A binder at this site must cover exposed hydrophobic side chains that lie among aspartates, whose charges are costly to shield from water. The target is a BrnT family toxin from the Microgenomates group, or possibly one domain of it, and the binder is a nanobody. All structures and effects on binding described here are computed, and however plausible, none has been measured.

Target sequence: MTVIKSLVWDDWNIDHIARHNVNPEEVEWVCSTRNVFAKGKQGTYKVIGQTQSGRYLTVIVAPRGRGWFYPVTARDSDKKEKRNVKNKIRT

Starting nanobody: EVQLQASGGGFVQPGGSLRLSCAASGATDRILAMGWFRQAPGKEREFVSAIFVRSSGYHYYADSVKGRFTISRDNSKNTVYLQMNSLRAEDTATYYCAWVARGRPLSQYRYWGQGTQVTVSS

Here is the predicted structure of the unmutated complex.
């Protein structure tokens, strides 16, 4: 949550996530509310959380500096990822 | 170097309709999304609606206008429209057209011009 200050968008990533039935508002919500933020492959990060409607999403983001991140892809979370979110978001 | 011109405001009675237009010119290939903000006297400027102009046309609305307002685009004219139905007195405001560039955060909308006045009164 505090790591990601802003998401940046272009034609490619908007169209790419749309192929997974994900829209930018869902990604913005997941990345700006309580989530699990974890290191991914090759300098990317995995962001796992729930949309406003309760949908579990896994967002892969690439850093762009100054707290800006570029969503590379987004998809529905699997069982393991959902469990991870449940366990790590508890205070 | 993006120029926006908002138009279509006016005086209307409660329950009436208006259609706002925002035409973009200049470096329009830089535009990712266009939208509308409004400001009533003595109140803070608030988001109304936005639409992505170069992709699938995803669009969204402030909760206060959902079901009453419809945003649309005509890419051949670099123009977005806001169809405002079931207007209420609280919709009275100056409506500003705004845009955000590709590769920038969506929170960085830039506003242009004086806007167009919408007045809803009986």
């Amino acid at each position: 949550m505090t790591v990601i200050k802003s998401l940046v968008w272009d034609d490619w990533n908007i169209d790419h996530i749309a192929r997974h039935n994900v829209n930018p508002e869902e990604v913005e919500w997941v990345c700006s509310t309580r989530n699990v933020f974890a290191k991914g492959k090759q300098g990317t990060y995995k962001v796992i959380g729930q949309t406003q409607s309760g949908r579990y999403l896994t967002v892969i983001v690439a850093p762009r500096g100054r707290g800006w991140f570029y969503p590379v892809t987004a998809r529905d979370s699997d069982k393991k990822e959902k469990r991870n979110v449940k366990n790590k978001i508890r205070t | 170097e993006v120029q926006l011109q908002a138009s279509g405001g006016g005086f209307v009675q409660p329950g009436g309709s208006l259609r706002l237009s925002c035409a973009a010119s200049g470096a329009t290939d830089r535009i990712l999304a266009m939208g509308w903000f409004r400001q009533a006297p003595g109140k803070e400027r608030e988001f109304v609606s936005a639409i992505f102009v170069r992709s699938s046309g995803y669009h969204y609305y402030a909760d206060s206008v959902k079901g009453r307002f419809t945003i649309s685009r005509d890419n051949s004219k670099n123009t977005v429209y806001l169809q405002m139905n079931s207007l209420r007195a609280e919709d009275t405001a100056t409506y500003y057209c705004a845009w955000v560039a590709r590769g920038r955060p969506l929170s960085q909308y830039r506003y242009w011009g004086q806007g167009t006045q919408v007045t809803v009164s009986s």

Residues are numbered sequentially along each chain, without an antibody numbering scheme. The site comprises target strand residues Ser6, Leu7, Val8, Trp68 and Tyr70, loop residues Trp9, Asp10 and Asn23, and helical residues Asp11, Ile14, Asp15, Arg19 and Pro24. Every replacement is in the nanobody, and each trial is compared with the parent, the best design up to that point.

Trial 1 combines Ser55Ala + Tyr58Phe + Leu106Phe. In CDR2, Ser55 rests against target Ile14, while Tyr58 lies along target Asn23, Pro24 and Glu25 and hydrogen-bonds to Glu25. In CDR3, Leu106 contacts target Trp9. Predicted affinity is lower, and the parent stays. The variant cannot be placed reliably on the target. Removing the tyrosine hydroxyl may contribute, but the three replacements cannot be separated.

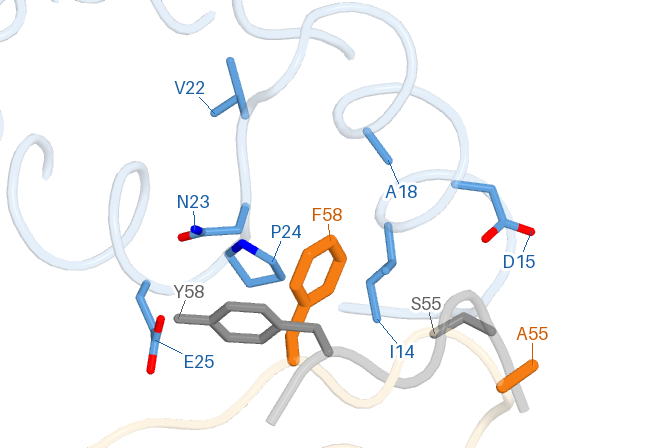
Tyr58Phe and Ser55Ala near target Ile14, Asn23, Pro24 and Glu25, with old side chains in gray, new ones in orange and target residues in blue. These views use one predicted model apiece and draw its polar contacts as dashes; only those that persist from model to model count as bonds in the text.

Trial 2 tests Phe52Val in CDR2, where the phenyl ring meets target Ile14 and Pro24. The variant has higher predicted affinity and becomes the parent. Valine only grazes Ile14, and Tyr58 loses its contact with Glu25. However, binder Arg54 now reaches target Asp11, and Ser55 hydrogen-bonds to target Asp15. The smaller side chain may let CDR2 settle closer to this acidic helix.

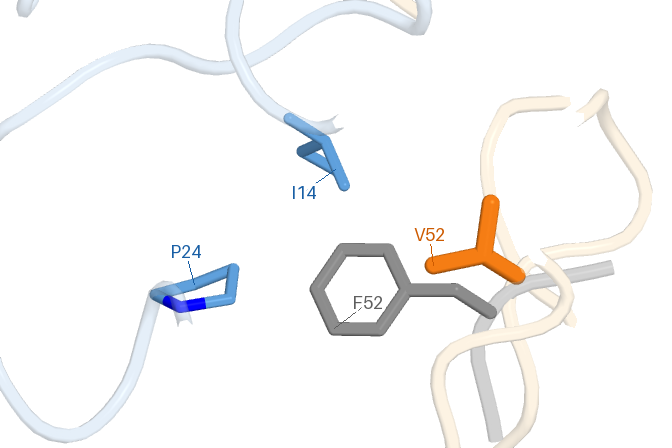
Phe52Val beside target Ile14 and Pro24.

Trial 3, Ser55Gly, removes the side chain that makes the new hydrogen bond to target Asp15. Predicted affinity is higher again, and Gly55 is carried forward. Glycine makes only marginal contact with target Asp11 and Asp15, so direct contacts do not explain the gain. It may allow a backbone conformation that suits the loop.

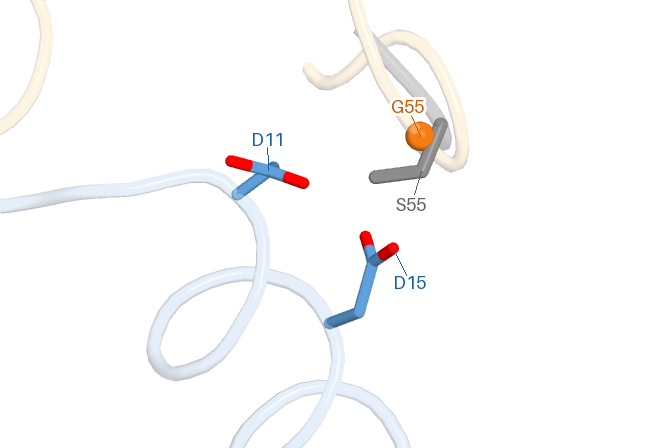
Ser55Gly beside target Asp11 and Asp15.

Trial 4 pairs Val52Phe + Arg54His. Val52 lightly touches target Ile14, and Arg54 lies against target Asp11. The result is a much lower predicted affinity, and neither replacement is kept. Phe52 regains Ile14 and Pro24, Tyr58 regains Glu25, and His54 still meets Asp11. Elsewhere, binder Leu32 loses Asp11, Ser56 loses a hydrogen bond to Asp15, and Pro105 loses target Val8. A shift caused by the phenyl ring and the loss of positive charge are both possible causes.

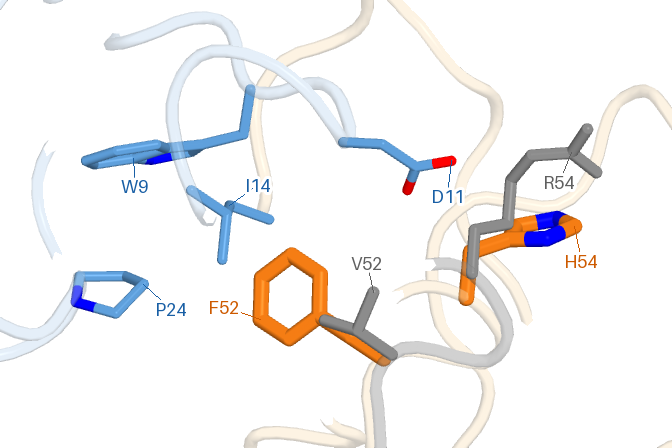
Val52Phe and Arg54His with target Trp9, Asp11, Ile14 and Pro24.

Trial 5 makes Arg102Lys in CDR3, where arginine in this parent only brushes target Trp9 and Asp11. With lysine the predicted affinity is lower, so arginine stays. Lysine retains the charge and the same faint contacts, which leaves the difference unexplained.

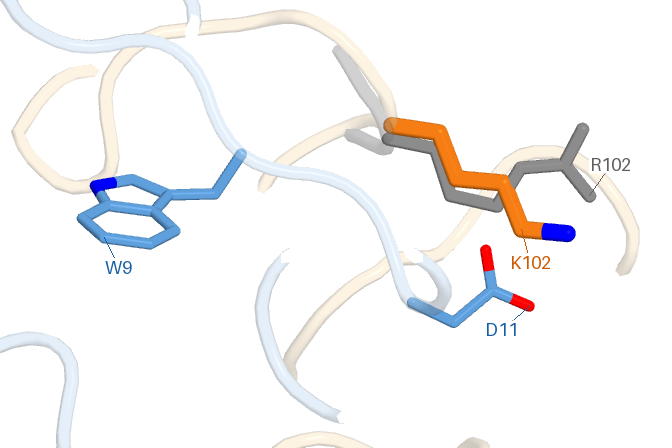
Arg102Lys near target Trp9 and Asp11.

Trial 6 introduces Arg54His + Leu106Met, at residues that contact target Asp11 and Trp9, respectively. Predicted affinity is far lower, and the parent is unchanged. His54 has no stable contact with the target, whereas Met106 still meets Trp9 and binder Val52 moves against Ile14. Losing a long cationic side chain beside Asp11 is a likely cause, although methionine may share in the effect.

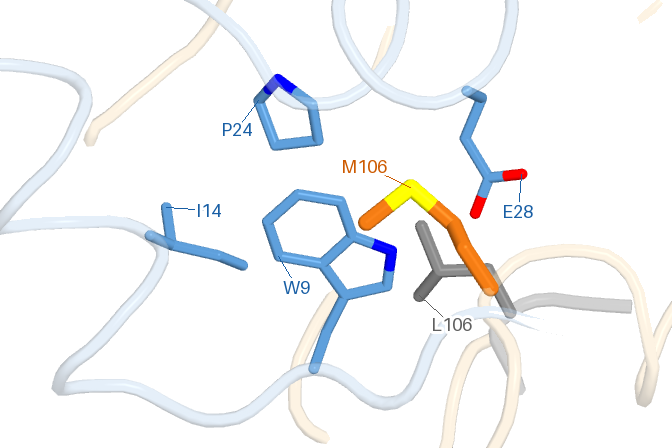
Leu106Met with target Trp9, Ile14, Pro24 and Glu28.

Trial 7 combines Ser56Arg + Gln108Glu. Ser56 in CDR2 hydrogen-bonds to target Asp15 through both backbone and side chain, and Gln108 in CDR3 skims target Trp68. The pair gives higher predicted affinity and is carried forward. Arg56 preserves the backbone bond and lies along target Asp15 and Ala18. Glu108 makes no lasting contact, while binder Leu106 gains target Pro24. A long, positive side chain plausibly suits the acidic helix, but its contribution is not isolated.

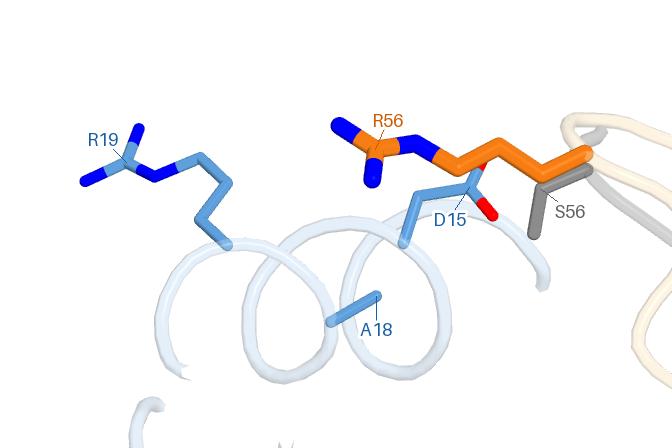
Ser56Arg alongside target Asp15, Ala18 and Arg19.

Trial 8 applies Arg102Lys to this parent, in which Arg102 forms a salt bridge with target Asp11. Here predicted affinity is much lower, and the replacement is dropped. Lysine also bridges to Asp11, but binder Leu32 loses that residue, and Arg56 leaves Asp15 for a hydrogen bond to the backbone of Ala18. The shorter side chain may satisfy Asp11 only by shifting the binder. In both parents tested, retaining the charge is not enough.

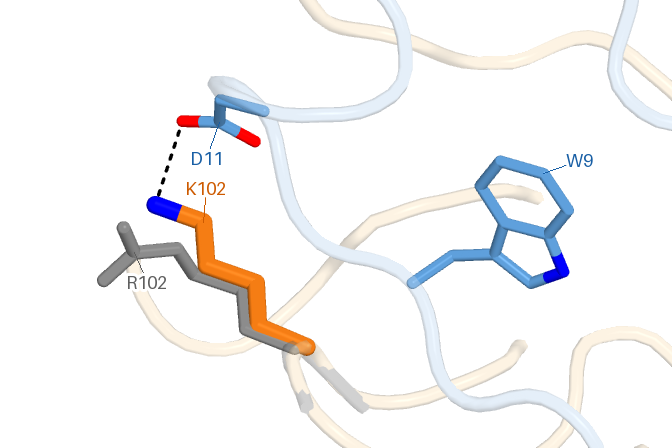
Arg102Lys at target Trp9 and Asp11.

Trial 9 tests Val52Phe alone, replacing a valine that has little contact with target Ile14. Far lower predicted affinity follows, and Val52 remains. The ring covers Ile14 and Pro24, and binder Arg54 gains a salt bridge with Asp11. At the same time Leu32 loses Asp11, and Arg56 loses both its backbone bond and its packing with Asp15. As in trial 2, bulk at position 52 appears to buy local contact at the expense of the fit along the helix.

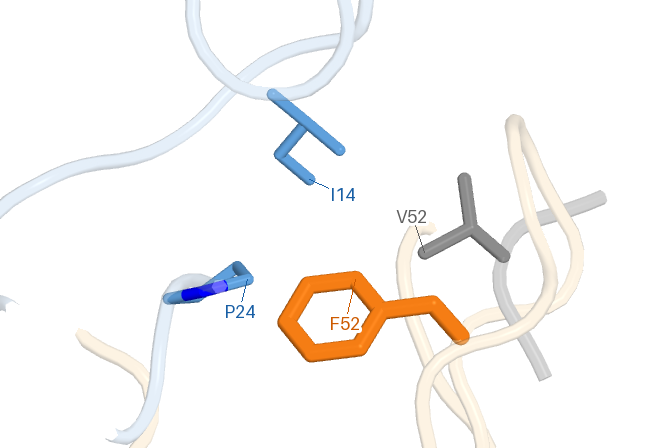
Val52Phe against target Ile14 and Pro24.

Trial 10 alters CDR3 with Gly103Phe + Ser107His + Tyr109Trp. The backbone of Gly103 hydrogen-bonds to that of target Trp9, and neither Ser107 nor Tyr109 engages the target consistently. Predicted affinity is higher, and all three replacements enter the parent. Phe103 keeps the backbone bond and adds contact with target Asp10 and Tyr70, while His107 and Trp109 make no steady contact. Binder Arg102 moves its salt bridge from Asp11 to Asp10, Arg54 bridges to Asp11, and Leu32 loses Ile14. The added aromatic surface and the new division of the aspartates between arginines may both help, though no single replacement can be credited.

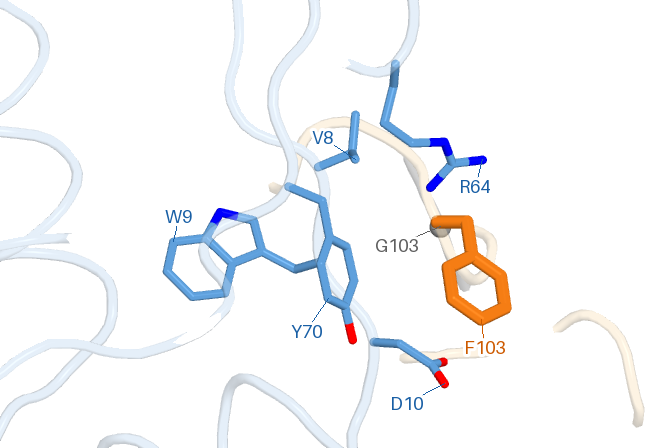
Gly103Phe among target Val8, Trp9, Asp10, Arg64 and Tyr70.

Trial 11 makes Gly55Glu + Phe103Ala + Pro105Val. Gly55 sits at the fringe of target Asp11 and Asp15, Phe103 meets Trp9, Asp10 and Tyr70, and Pro105 rests on Trp68. The variant's predicted affinity is much lower, and it is set aside. No dependable binding geometry emerges. Glutamate could be repelled by the aspartates, alanine removes the ring, and valine lacks the backbone constraint of proline, so any of the three may be responsible.

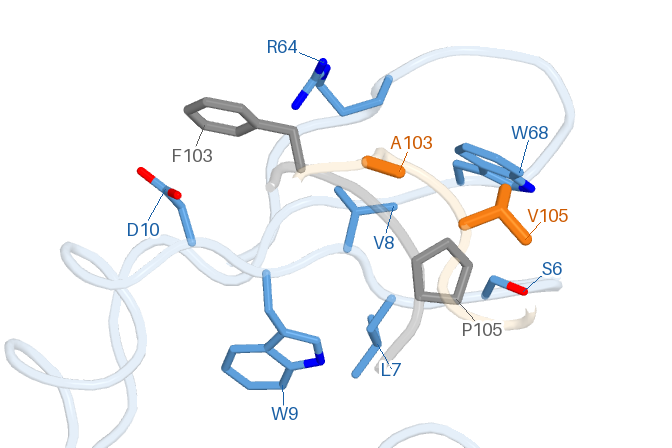
Phe103Ala and Pro105Val, laid onto the parent's pose, near target Val8, Trp9, Asp10 and Trp68.

Trial 12 tests Leu32Tyr in CDR1, where leucine sits against target Trp9, Asp10 and Asp11. Predicted affinity is far lower, and leucine is retained. The variant's position on the target is uncertain. A larger, rigid ring probably does not fit the space that leucine occupies.

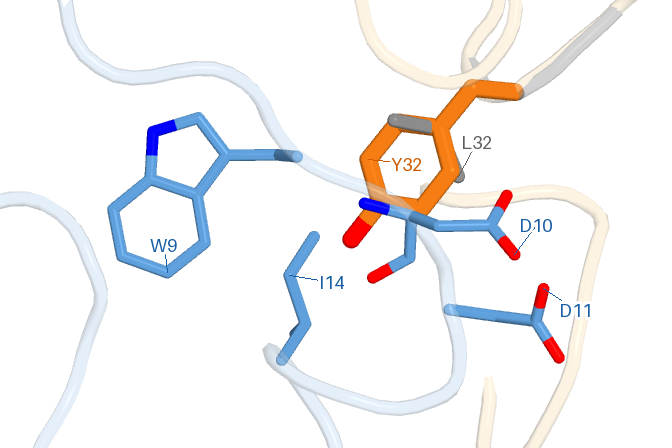
Leu32Tyr, laid onto the parent's pose, with target Trp9, Asp10, Asp11 and Ile14.

Trial 13 pairs Leu32Ile + Tyr58Phe. Leu32 has the contacts just described, and Tyr58 now covers target Ile14, Asn23 and Pro24. These conservative replacements yield much lower predicted affinity and are not kept. The complex has no well-defined arrangement. Branching nearer the backbone at position 32, loss of the hydroxyl at position 58, or both may disturb the fit.

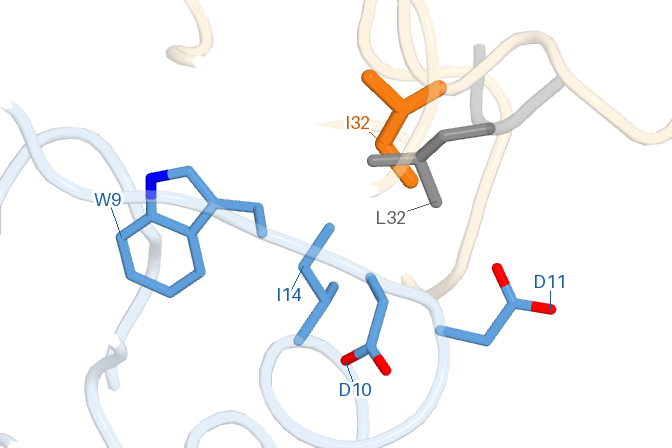
Leu32Ile with target Trp9, Asp10, Asp11 and Ile14.

Trial 14 combines Tyr58Lys + Arg104Asn. Tyr58 lies over target Ile14, Asn23 and Pro24, while Arg104 in CDR3 contacts target Trp68 and forms a backbone-to-backbone hydrogen bond with Trp9. For this pair predicted affinity is far lower, and the parent stands. Its contacts cannot be assigned with confidence. Lysine offers no ring to a largely nonpolar patch, and asparagine may be too short to lie along Trp68, but their effects are not separated.

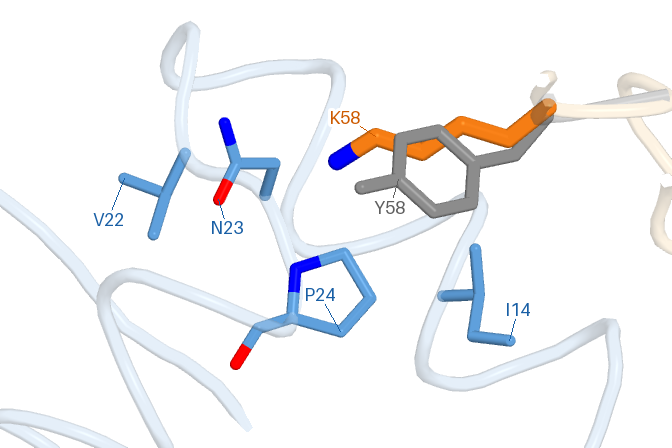
Tyr58Lys, laid onto the parent's pose, near target Ile14, Val22, Asn23 and Pro24.

Trial 15, Tyr58Thr, changes only the residue covering target Ile14, Asn23 and Pro24. Predicted affinity is lower, so Tyr58 stays. Threonine just reaches Ile14 and Asp15 and no longer meets Asn23 or Pro24. Although it has a hydroxyl, it probably lacks the length and flat surface needed to span this patch.

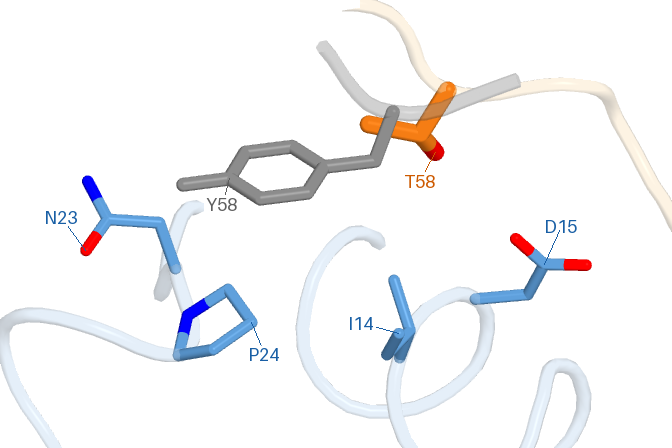
Tyr58Thr near target Ile14, Asp15, Asn23 and Pro24.

Trial 16 introduces Arg54Glu + Tyr58Arg. Arg54 contacts target Asp11 and forms a salt bridge with it, and Tyr58 covers the Ile14 and Pro24 patch. Much lower predicted affinity results, and both replacements are discarded. The variant finds no reliable placement. Glutamate would set like charges together at Asp11, and arginine would bring charge onto nonpolar surface, so either could be unfavorable.

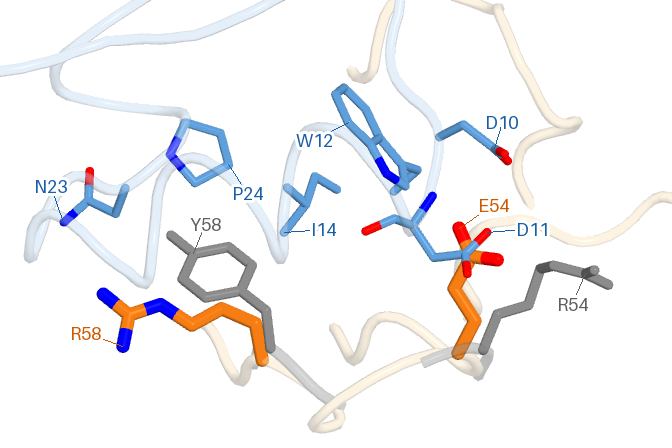
Tyr58Arg and Arg54Glu, laid onto the parent's pose, with target Asp10, Asp11, Ile14, Asn23 and Pro24.

Trial 17 tests Arg54Tyr, replacing the salt-bridge partner of target Asp11. Predicted affinity is far lower, and the parent is kept. Tyrosine still touches Asp11 but cannot pair with its charge. Binder Leu32 also loses Asp11, and Arg56 loses its hold on Asp15. Together with the histidine and glutamate variants, this suggests that Arg54 both complements the aspartate and helps position the neighboring residues.

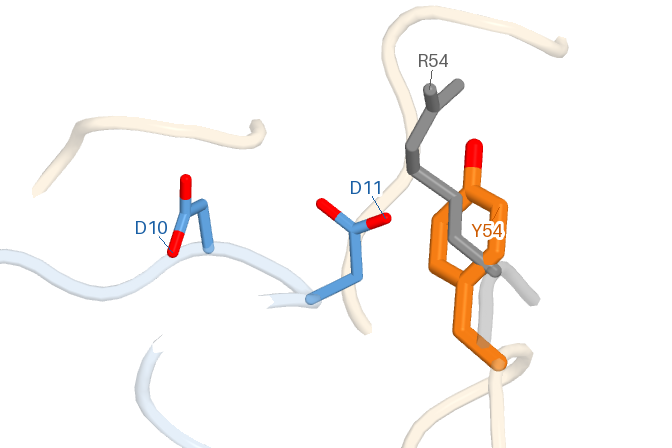
Arg54Tyr beside target Asp10 and Asp11.

The best design overall is that of trial 10, which carries Phe52Val + Ser55Gly + Ser56Arg + Gly103Phe + Ser107His + Gln108Glu + Tyr109Trp. Its predicted affinity is much higher than that of the starting nanobody, and its interface is modelled with confidence.

Final nanobody: EVQLQASGGGFVQPGGSLRLSCAASGATDRILAMGWFRQAPGKEREFVSAIVVRGRGYHYYADSVKGRFTISRDNSKNTVYLQMNSLRAEDTATYYCAWVARFRPLHEWRYWGQGTQVTVSS

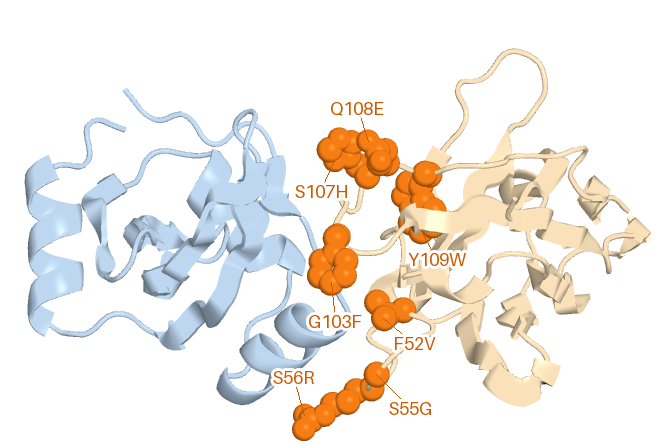
The whole final complex, with the target in pale blue, the binder in pale orange and the side chains that differ from the start as orange spheres.

For this target, the predictions favor a binder that meets the aspartates with arginines: Arg102 bridging to target Asp10, Arg54 bridging to Asp11, and Arg56 lying along Asp15 with a backbone hydrogen bond. They favor CDR3 backbone bonds from positions 103 and 104 to target Trp9, surrounded by close packing of Leu32 against Trp9, Asp10 and Asp11, Phe103 against Asp10 and Tyr70, Arg104 and Pro105 against Trp68, and Leu106 against Trp9 and Pro24. Tyrosine is preferred at position 58, over target Ile14, Asn23 and Pro24, with a small valine at 52 and glycine at 55. Support for the residues at 56 and 103 to 106 comes only from contacts and combined replacements.

Single replacements argue against phenylalanine at 52, tyrosine at 32 or 54, threonine at 58 and lysine at 102, and combined ones suggest avoiding acidic side chains at 54 and 55. Across these predictions, an added local contact is a poor trade when it pulls the binder away from target Asp11 and Asp15.